A Helical Minibinder for N-acetyl-alpha-D-glucosaminyl L-malate Synthase

The target is N-acetyl-alpha-D-glucosaminyl L-malate synthase from Flavobacteriaceae, possibly a single domain of it, and the binder is a 73-residue miniprotein. Because all structures and binding effects here are model predictions, experiments might show something different.

Target sequence: MTILHVSAVKNWGGGENHIENLCFELKNTHPEVTNIILCVKNGLFHSRLSKTDLQFETAPLAFNLDFRFSRKIIKICKENKVDMIHIHDPSAIALCIIADKFYNLPPFIFSKKTSFPIKKKKTTLYKYNYSKIKKYLCVSNETKRVTQESITDKDKLTTIYHGTNLKYKSTETPYQLREKFVIDPSKKIIGIIGNHIRAKNFETLIETVNIIINKEKRKDLIFIQIGNFTDRTPELLANVKKYKLENHIIFLGYTPNASNFIPQFDALLVTSQSEGIPQVIFESFYHKKPVISTNVGGIPEIIEHNINGLLSPKHDPKDLAKQISYLLNNPDIVSKFTSASYKKLLSQYTTKIMAEKTLEQYINNIDINI

Starting binder: MTKKQKYLLLAMEYLAERAAFFFSRKGGEAEAEFYEKQLKAYLKQSKGPDKEFSDAAQEIYDKYLKRIKELKQ

Predicted starting complex, target first:
Amino acid sequence: MTILHVSAVKNWGGGENHIENLCFELKNTHPEVTNIILCVKNGLFHSRLSKTDLQFETAPLAFNLDFRFSRKIIKICKENKVDMIHIHDPSAIALCIIADKFYNLPPFIFSKKTSFPIKKKKTTLYKYNYSKIKKYLCVSNETKRVTQESITDKDKLTTIYHGTNLKYKSTETPYQLREKFVIDPSKKIIGIIGNHIRAKNFETLIETVNIIINKEKRKDLIFIQIGNFTDRTPELLANVKKYKLENHIIFLGYTPNASNFIPQFDALLVTSQSEGIPQVIFESFYHKKPVISTNVGGIPEIIEHNINGLLSPKHDPKDLAKQISYLLNNPDIVSKFTSASYKKLLSQYTTKIMAEKTLEQYINNIDINI
Amino acid sequence: MTKKQKYLLLAMEYLAERAAFFFSRKGGEAEAEFYEKQLKAYLKQSKGPDKEFSDAAQEIYDKYLKRIKELKQ
């Protein structure tokens, strides 16, 4: 069985990381399955793949719908007798459709990796409903719910979480937080991981810290924030100064492998107003650290309030402060939450499980009669 | 002066204060250098045709340099 993975994006991110994890897991557990990745020549994904032992090909994509990319799809399918095309982004669908007009391609599977609605435009609906697409692998139930509004045959949609790779978990950090910042042993560390982008809503974070420190007068905790500074950072720091929070929240900036710090946290905090399913939550589950999060995106699919974590509405720093204080005042619930979240992680949210579920879809949707 | 410019000036004041605080402590050099690097980046961003804004940003940085010089004695 030979699978062609088509990626028509120049950048690298969570979607491309998913392709890498899928192909690595299948290479390790199912060496009878051949996976070939087609990526954009000289893009960031090309650069990353060249450092791996994964089988890949490249094609130019200098402008939208570059036919040289579609010609390469045809060439790979002919030369390798490809059984299935797995499409990983919307531009790649269009390029596969163009190729299918000139050469009869094998069946398609499409992975929908975002919760953005599909436009109700005729050309867009034609693309997403193309007859060769046998299955839609949605990254979350929320993505499935949004996507099915535009897909004619709703039975073709299934949810497959991306999961996390257990093999490469590490606790190695360049320093220990308590030693480096002379943190009093009596203080709990609340960790936040993410770049200072709009979706993470660190304005809500600063308001939450203000409520806990200045209004509730709680002094037995410190906040540690890890992530890149952006053009939104000046406002965040201005508000830290305005509320006199300089000694209660520490911004570390970018740190490679930031999740390795999670074992040093007493809890992970997610304040986002928009998410898919943040990988950092799976990493907190693995390290057996409790999660307090806003109830957005796919997060409520993996966190059940008061069972394996705590949820608050978005844009509600008062409720977030309440959940943080509840966790700190009830240390006996920590092991309840972390036991439940760790068990759920191992049974549902690994890249091994993601790969096995994806392979089941390949097997079930390959045309047996060729 | 725009709201964004005022936020940048306050952020620069924060970074200058934190950098100076960590420079005054044994073993704080790495943190101080991180905050100083970001302070310098914001100073660079302030350069442009808005003289009121660029002069205010330069004043914050000059005040920081004087403070660091005093700490080194």
């Amino acid at each position: 069985m030979t699978i062609l993975h088509v990626s028509a994006v120049k950048n690298w991110g969570g979607g491309e990381n998913h392709i890498e994890n899928l192909c690595f897991e299948l290479k390790n557990t199912h060496p009878e399955v051949t996976n070939i990745i087609l990526c954009v020549k000289n893009g960031l994904f090309h650069s990353r793949l060249s450092k791996t032992d994964l089988q890949f090909e490249t094609a130019p994509l200098a402008f939208n719908l570059d036919f040289r990319f579609s010609r390469k799809i045809i060439k790979i399918c002919k030369e390798n007798k490809v059984d299935m095309i797995h499409i990983h982004d919307p531009s790649a669908i269009a390029l596969c459709i163009i190729a299918d007009k000139f050469y009869n391609l094998p069946p398609f599977i499409f992975s929908k990796k975002t919760s953005f609605p599909i436009k109700k435009k005729k050309t867009t609906l034609y693309k997403y409903n193309y007859s060769k697409i046998k299955k839609y692998l949605c990254v979350s139930n929320e993505t499935k719910r949004v996507t099915q509004e535009s897909i004619t045959d709703k039975d073709k949609l299934t949810t497959i979480y991306h999961g996390t790779n257990l093999k490469y978990k590490s606790t190695e950090t360049p320093y220990q937080l308590r030693e480096k910042f002379v943190i009093d042993p009596s203080k709990k560390i609340i960790g936040i991981i993410g770049n200072h982008i709009r979706a993470k809503n660190f304005e809500t974070l600063i308001e939450t810290v203000n409520i806990i420190i200045n209004k509730e007068k709680r002094k037995d905790l410190i906040f540690i924030q890890i992530g890149n500074f952006t053009d939104r950072t000046p406002e965040l720091l201005a508000n830290v100064k305005k509320y006199k929070l300089e000694n209660h929240i520490i911004f570390l900036g970018y740190t490679p492998n930031a999740s390795n710090f999670i074992p040093q946290f007493d809890a992970l905090l997610v304040t986002s107003q928009s998410e898919g399913i943040p990988q950092v939550i799976f990493e907190s589950f693995y390290h057996k650290k409790p999660v307090i999060s806003t109830n957005v995106g796919g997060i409520p699919e993996i966190i059940e309030h008061n069972i394996n974590g705590l949820l608050s509405p978005k844009h509600d720093p008062k409720d977030l402060a309440k959940q943080i204080s509840y966790l700190l005042n009830n240390p006996d619930i920590v092991s309840k939450f972390t036991s439940a979240s760790y068990k759920k992680l191992l049974s549902q949210y690994t890249t091994k499980i993601m790969a096995e579920k994806t392979l089941e879809q390949y097997i079930n949707n390959i045309d047996i009669n060729i | 002066m725009t709201k964004k410019q005022k936020y940048l000036l306050l952020a620069m004041e924060y970074l200058a204060e934190r950098a100076a605080f960590f420079f005054s402590r044994k073993g704080g050099e790495a943190e101080a250098e991180f905050y100083e690097k970001q302070l310098k980046a914001y100073l660079k961003q302030s350069k442009g045709p808005d003289k009121e804004f660029s002069d205010a940003a330069q004043e914050i940085y000059d005040k920081y340099l004087k403070r660091i010089k005093e700490l080194k004695q």

The starting design rests on the target through two helices. On helix 1, Tyr7, Leu8, Leu10, Ala11 and Leu15 cover a target helix at Pro234, Glu235, Leu237 and Ala238. The binder's Tyr14 lies against target Leu237, Val240, Lys241 and Glu246, while its Glu13 touches Lys241 and its Glu17 forms a salt bridge there. On helix 2, Glu31 pairs with target Lys180, Phe34 and Gln38 meet target Phe229, and Tyr42 reaches target Pro234. Each candidate is compared with its parent, the best design up to that point.

1. Y7W enlarges a ring on helix 1 that lies across target Pro234, Glu235 and Ala238. If tested, this candidate should come out ahead of the starting design, and it becomes the parent. Trp7 keeps the same partners. Its broader indole probably buries more of the nonpolar proline and alanine surface.

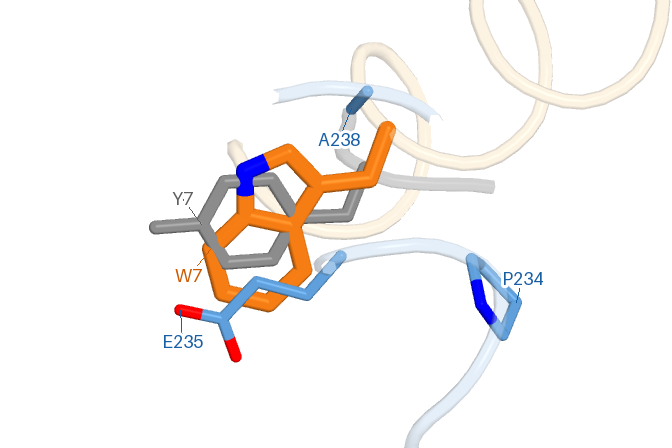
Y7W beside target Pro234, Glu235 and Ala238, with the old side chain in gray, the new one in orange and target residues in blue. These views use one predicted model apiece and draw its polar contacts as dashes; a bond that most other predictions lack is treated as absent in the text.

2. Q38A shortens a helix 2 side chain that rests on target Phe229. The mutant's predicted binding is greatly diminished, and the parent stands. Ala38 makes no lasting contact with the target. Although glutamine is polar, its methylenes and flat amide can lie against an aromatic ring, and a methyl group apparently cannot span the gap.

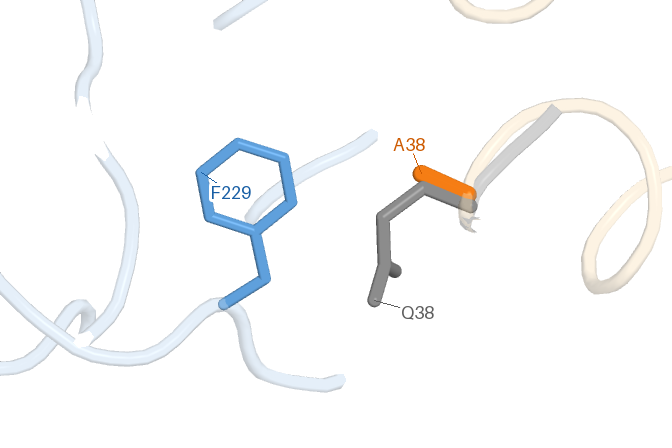
Q38A beside target Phe229.

3. A30G removes a methyl group from helix 2, at a position with no persistent target contact. Assessed against the target, the variant shows a predicted gain in affinity and is carried forward with Trp7. Gly30 also makes no steady contact, but the binder's Arg18 gains a hydrogen bond to target Asn247. Glycine usually destabilizes a helix, yet here its freedom may let the binder settle differently.

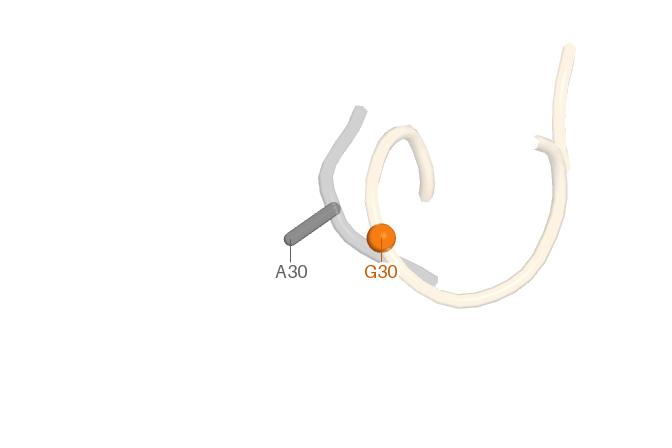
A30G, with no target residue near enough to be drawn.

4. W7K replaces the indole covering target Pro234, Glu235 and Ala238 with a flexible, positively charged chain. Per the model, it probably impairs recognition severely, so Trp7 stays. Lys7 forms a salt bridge with Glu235 and still touches Ala238, but it leaves Pro234, and the bond from the binder's Arg18 to target Asn247 disappears. In this parent, an exposed ion pair seems too little return for those losses.

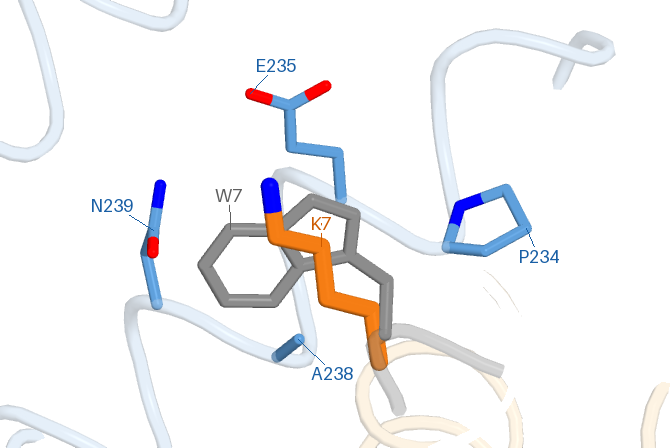
W7K among target Pro234, Glu235, Ala238 and Asn239.

5. E31A removes the helix 2 carboxylate that lies against target Lys180 and pairs with its charge. In a test, it would be expected to fall behind the parent, and it is set aside. Ala31 touches target Phe181, and the binder's Arg18 gains a hydrogen bond to the backbone of target Glu246. However, the binder loses its Leu8 contact with Pro234, its Glu17 salt bridge with Lys241 and its Gly27 backbone bond to Lys180. In this background, Glu31 appears to steady the wider interface.

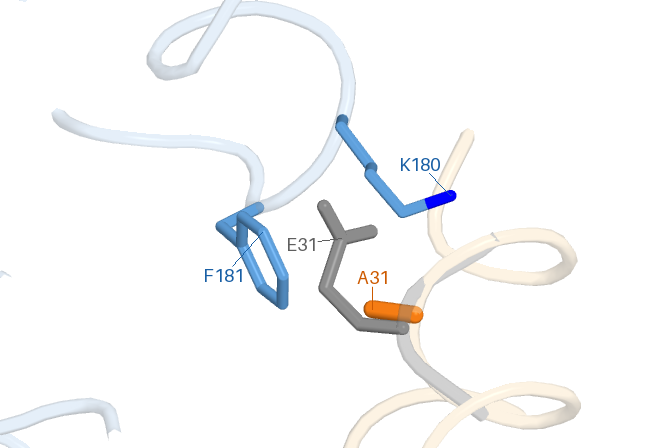
E31A near target Lys180 and Phe181, with the old binder overlaid on the new pose.

6. A11I puts a branched side chain where a helix 1 methyl group meets target Pro234 and Leu237. Computed binding is sharply diminished for this mutant, and the parent is kept. The model finds no reliable placement, so new contacts cannot be assigned. Isoleucine is probably too bulky for the helices to stay seated as they are.

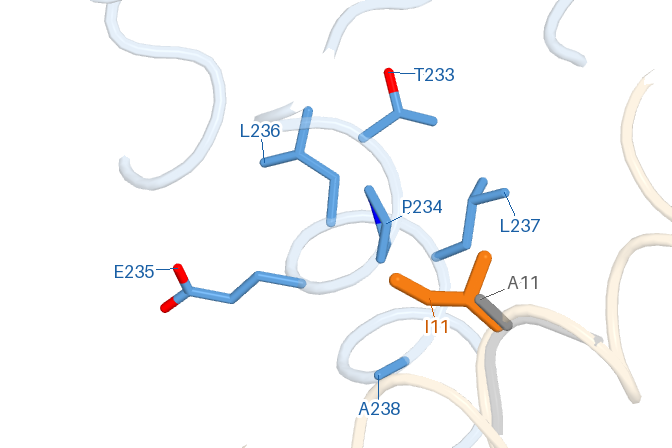
A11I overlaid on the earlier design's pose, among target residues Thr233 through Ala238.

7. W7K/F22Y/R25K/E31A alters both ends of the interface. In the parent, Trp7 covers target Pro234, Glu235 and Ala238, Phe22 rests on target Phe181, Arg25 grazes target Lys180 through Val182, and Glu31 pairs with Lys180. The variant brings a computed gain in affinity, and all four substitutions join Gly30 in the new parent. Lys7 pairs with Glu235, Lys25 lies against Val182, and Tyr22 keeps its ring on Phe181 while hydrogen-bonding to that residue's backbone. Ala31 also touches Phe181, as does the binder's Phe34, which leaves target Phe229. W7K and E31A each do poorly alone, so their effects evidently depend on context. The regrouping around Phe181 may compensate, but no single substitution can be credited.

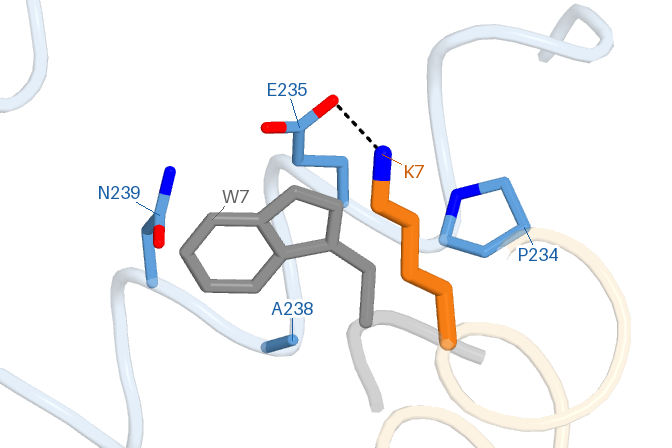
The W7K substitution of this candidate, with target Pro234, Glu235, Ala238 and Asn239.

8. K7Y/K25F/F34R/Q38L changes four contacting residues. Lys7 pairs with target Glu235, Lys25 touches Val182, Phe34 lies on Lys180, Phe181 and Leu252, and Gln38 rests on Phe229. According to the model, the set probably damages recognition badly, and none of it is retained. No trustworthy pose emerges. Arginine at position 34 is a plausible cause, since it brings positive charge to a largely nonpolar patch beside target Lys180, but its effect is not isolated.

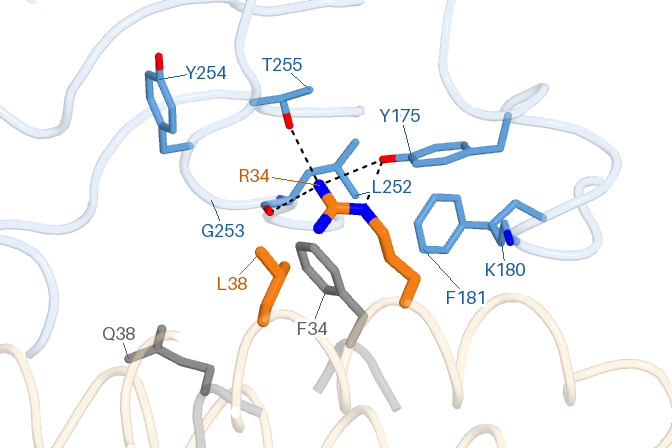
F34R and Q38L, with target Tyr175, Lys180, Phe181 and Leu252 through Thr255.

9. K4R exchanges one basic residue for another early in helix 1, where Lys4 only brushes target Asp231. If tested, it should trail the parent, which keeps Lys4. Arg4 remains just as marginal, while the binder's Tyr14 loses contact with target Lys241. The local contacts do not explain that distant change.

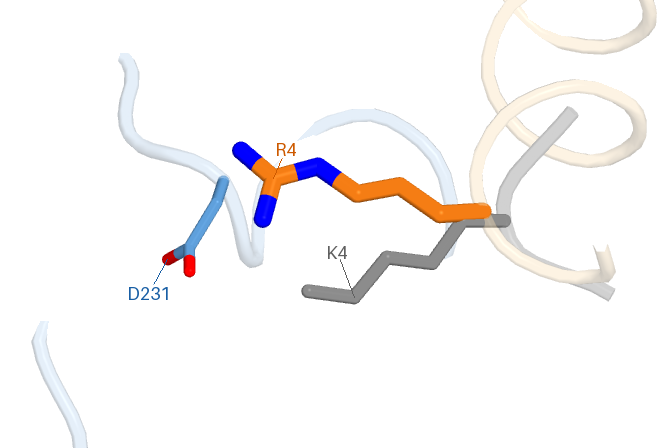
K4R beside target Asp231.

10. A31Y places a large ring where the binder's alanine touches target Phe181. The mutant's modelled binding is diminished, and Ala31 remains. Tyr31 hydrogen-bonds to target Tyr175 and lies against it, as well as Lys180, Phe181 and Leu252. Some contacts return elsewhere, but the binder loses those from Tyr14 to Lys241, from Lys25 to Val182 and from Tyr22 to the Phe181 backbone. The rigid ring may win its partners by displacing the rest of the binder.

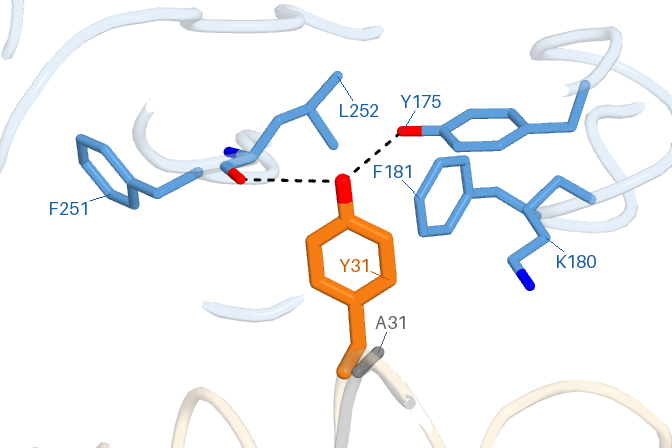
A31Y with target Tyr175, Lys180, Phe181, Phe251 and Leu252, the old binder overlaid on the new pose.

11. K26N/G28S/F34L/Q38V alters the connecting loop and helix 2. Lys26 and Gly28 skim target Val182, Phe34 covers target Lys180, Phe181 and Leu252, and Gln38 meets target Phe229. This variant shows a large predicted loss in affinity and is dropped. Asn26 gains a hydrogen bond to the Lys180 backbone, Ser28 has no stable partner, and Val38 still touches Phe229. Leu34 retains only Leu252, and the binder's Tyr22 loses its hydrogen bond. Thinner coverage of Phe181 is a likely contributor, though the substitutions cannot be separated.

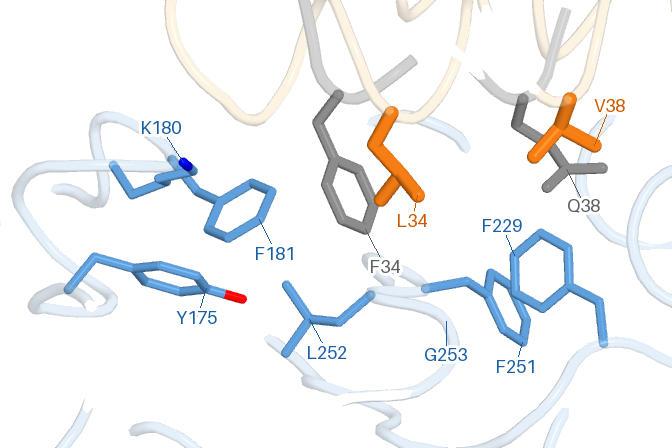
F34L and Q38V, with target Tyr175, Lys180, Phe181, Phe229 and Phe251 through Gly253.

12. L8F/Y14F/L15I/G30S makes fairly conservative exchanges. Leu8 grazes target Pro234, Tyr14 spans Leu237, Val240, Lys241 and Glu246, Leu15 touches Leu237, and Gly30 skims Lys180. The model suggests that the combination impairs recognition, so the parent is unchanged. Phe8 stays peripheral and Ser30 hydrogen-bonds to Lys180, but Phe14 leaves Lys241 and Ile15 leaves Leu237. The binder's Leu10 contact and Tyr22 hydrogen bond also lapse. Together, the changes probably loosen the seating of helix 1.

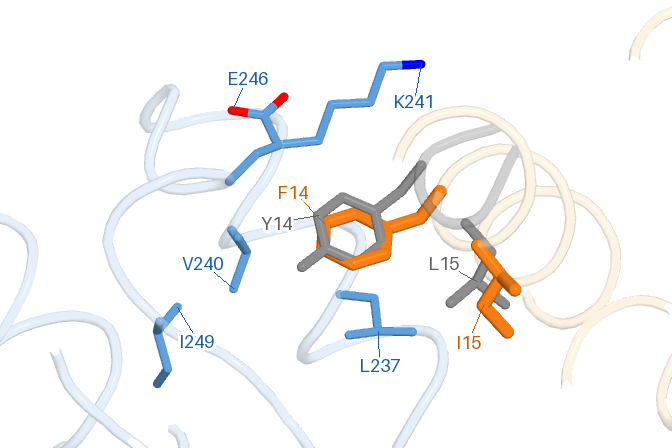
Y14F and L15I, with target Leu237, Val240, Lys241, Glu246 and Ile249.

13. A31M lengthens the small binder side chain next to target Phe181. If tested, it should come out about level with the parent, which is retained. Met31 reaches both Phe181 and Leu252, and the binder's Leu8 regains target Pro234. Its Phe34 trades Phe181 for Phe229 and Gly253, while the Tyr22 hydrogen bond and the Lys25 contact are lost. Flexible methionine may be easier to accommodate than tyrosine, with gains and losses roughly cancelling.

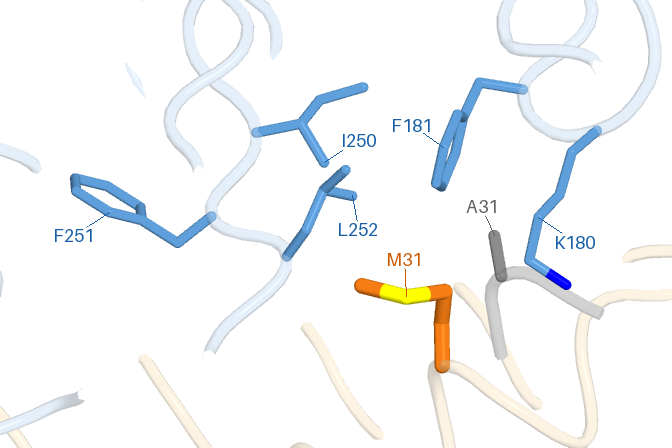
A31M with target Lys180, Phe181, Ile250, Phe251 and Leu252.

14. L10I/A11I/E17D/K40R mainly changes helix 1. Leu10 touches target Ala238, Ala11 meets Pro234 and Leu237, and Glu17 pairs with Lys241 close to the like-charged Glu246, while Lys40 has no regular partner. Predicted binding is roughly preserved in this mutant, and the parent stays. Ile10 moves to Pro234, Ile11 meets Phe229, Thr233 and Pro234, and neither Asp17 nor Arg40 holds a contact. The binder's Lys7 leaves Glu235 for Asp231 and Pro234, and its Tyr14 gives up Val240 while bonding to the backbone of target Phe251. Helix 1 appears to shift, which may explain why isoleucine is tolerated here but not in candidate 6.

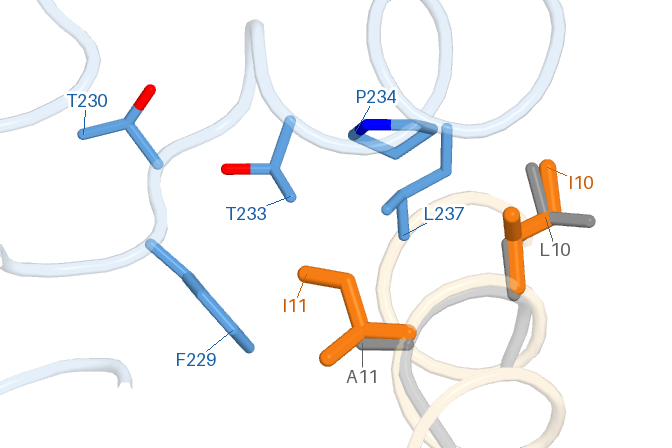
A11I and L10I with target Phe229, Thr230, Thr233, Pro234 and Leu237, the old binder overlaid on the new pose.

The best design overall is candidate 7, which differs from the start by Y7K/F22Y/R25K/A30G/E31A. It is predicted to bind far better than the starting design, and its interface is modelled with confidence.

Final binder: MTKKQKKLLLAMEYLAERAAFYFSKKGGEGAAEFYEKQLKAYLKQSKGPDKEFSDAAQEIYDKYLKRIKELKQ

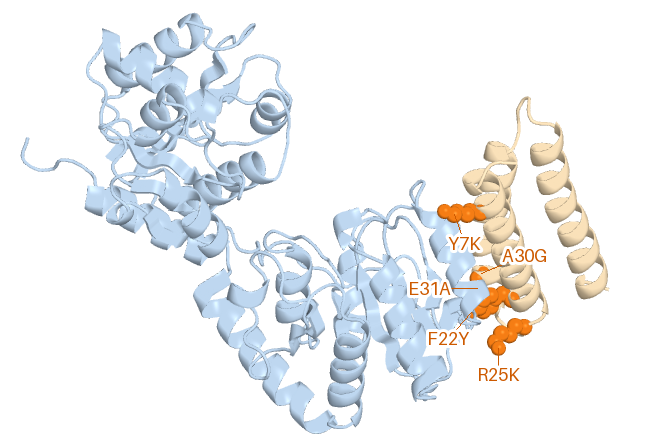
The whole final complex, with the target in pale blue, the binder in pale orange and side chains that differ from the start as orange spheres.

The predictions favor a binder that covers two neighboring regions of this target. Along the target helix from Pro234 to Lys241, they favor a small residue at binder position 11, leucines at 10 and 15, and tyrosine at 14. Polar partners line the edge: Glu17 for target Lys241, and Arg18 for target Asn247 and the Glu246 backbone. Position 7 does well with tryptophan, whereas lysine paired with target Glu235 is favored only alongside the other changes of candidate 7.

Around target Phe181, the preferred arrangement has Tyr22 for packing and hydrogen bonding, Phe34 reaching across to target Leu252, Lys25 on target Val182, glycine at 30, and alanine or methionine at 31. Gln38 supplies the reach to target Phe229. The predictions argue against truncating position 38, placing tyrosine at 31, or introducing Ile11, Lys7 or Ala31 alone into the earlier parents. Replacing Phe34 also looks risky, although it is tried only in combination.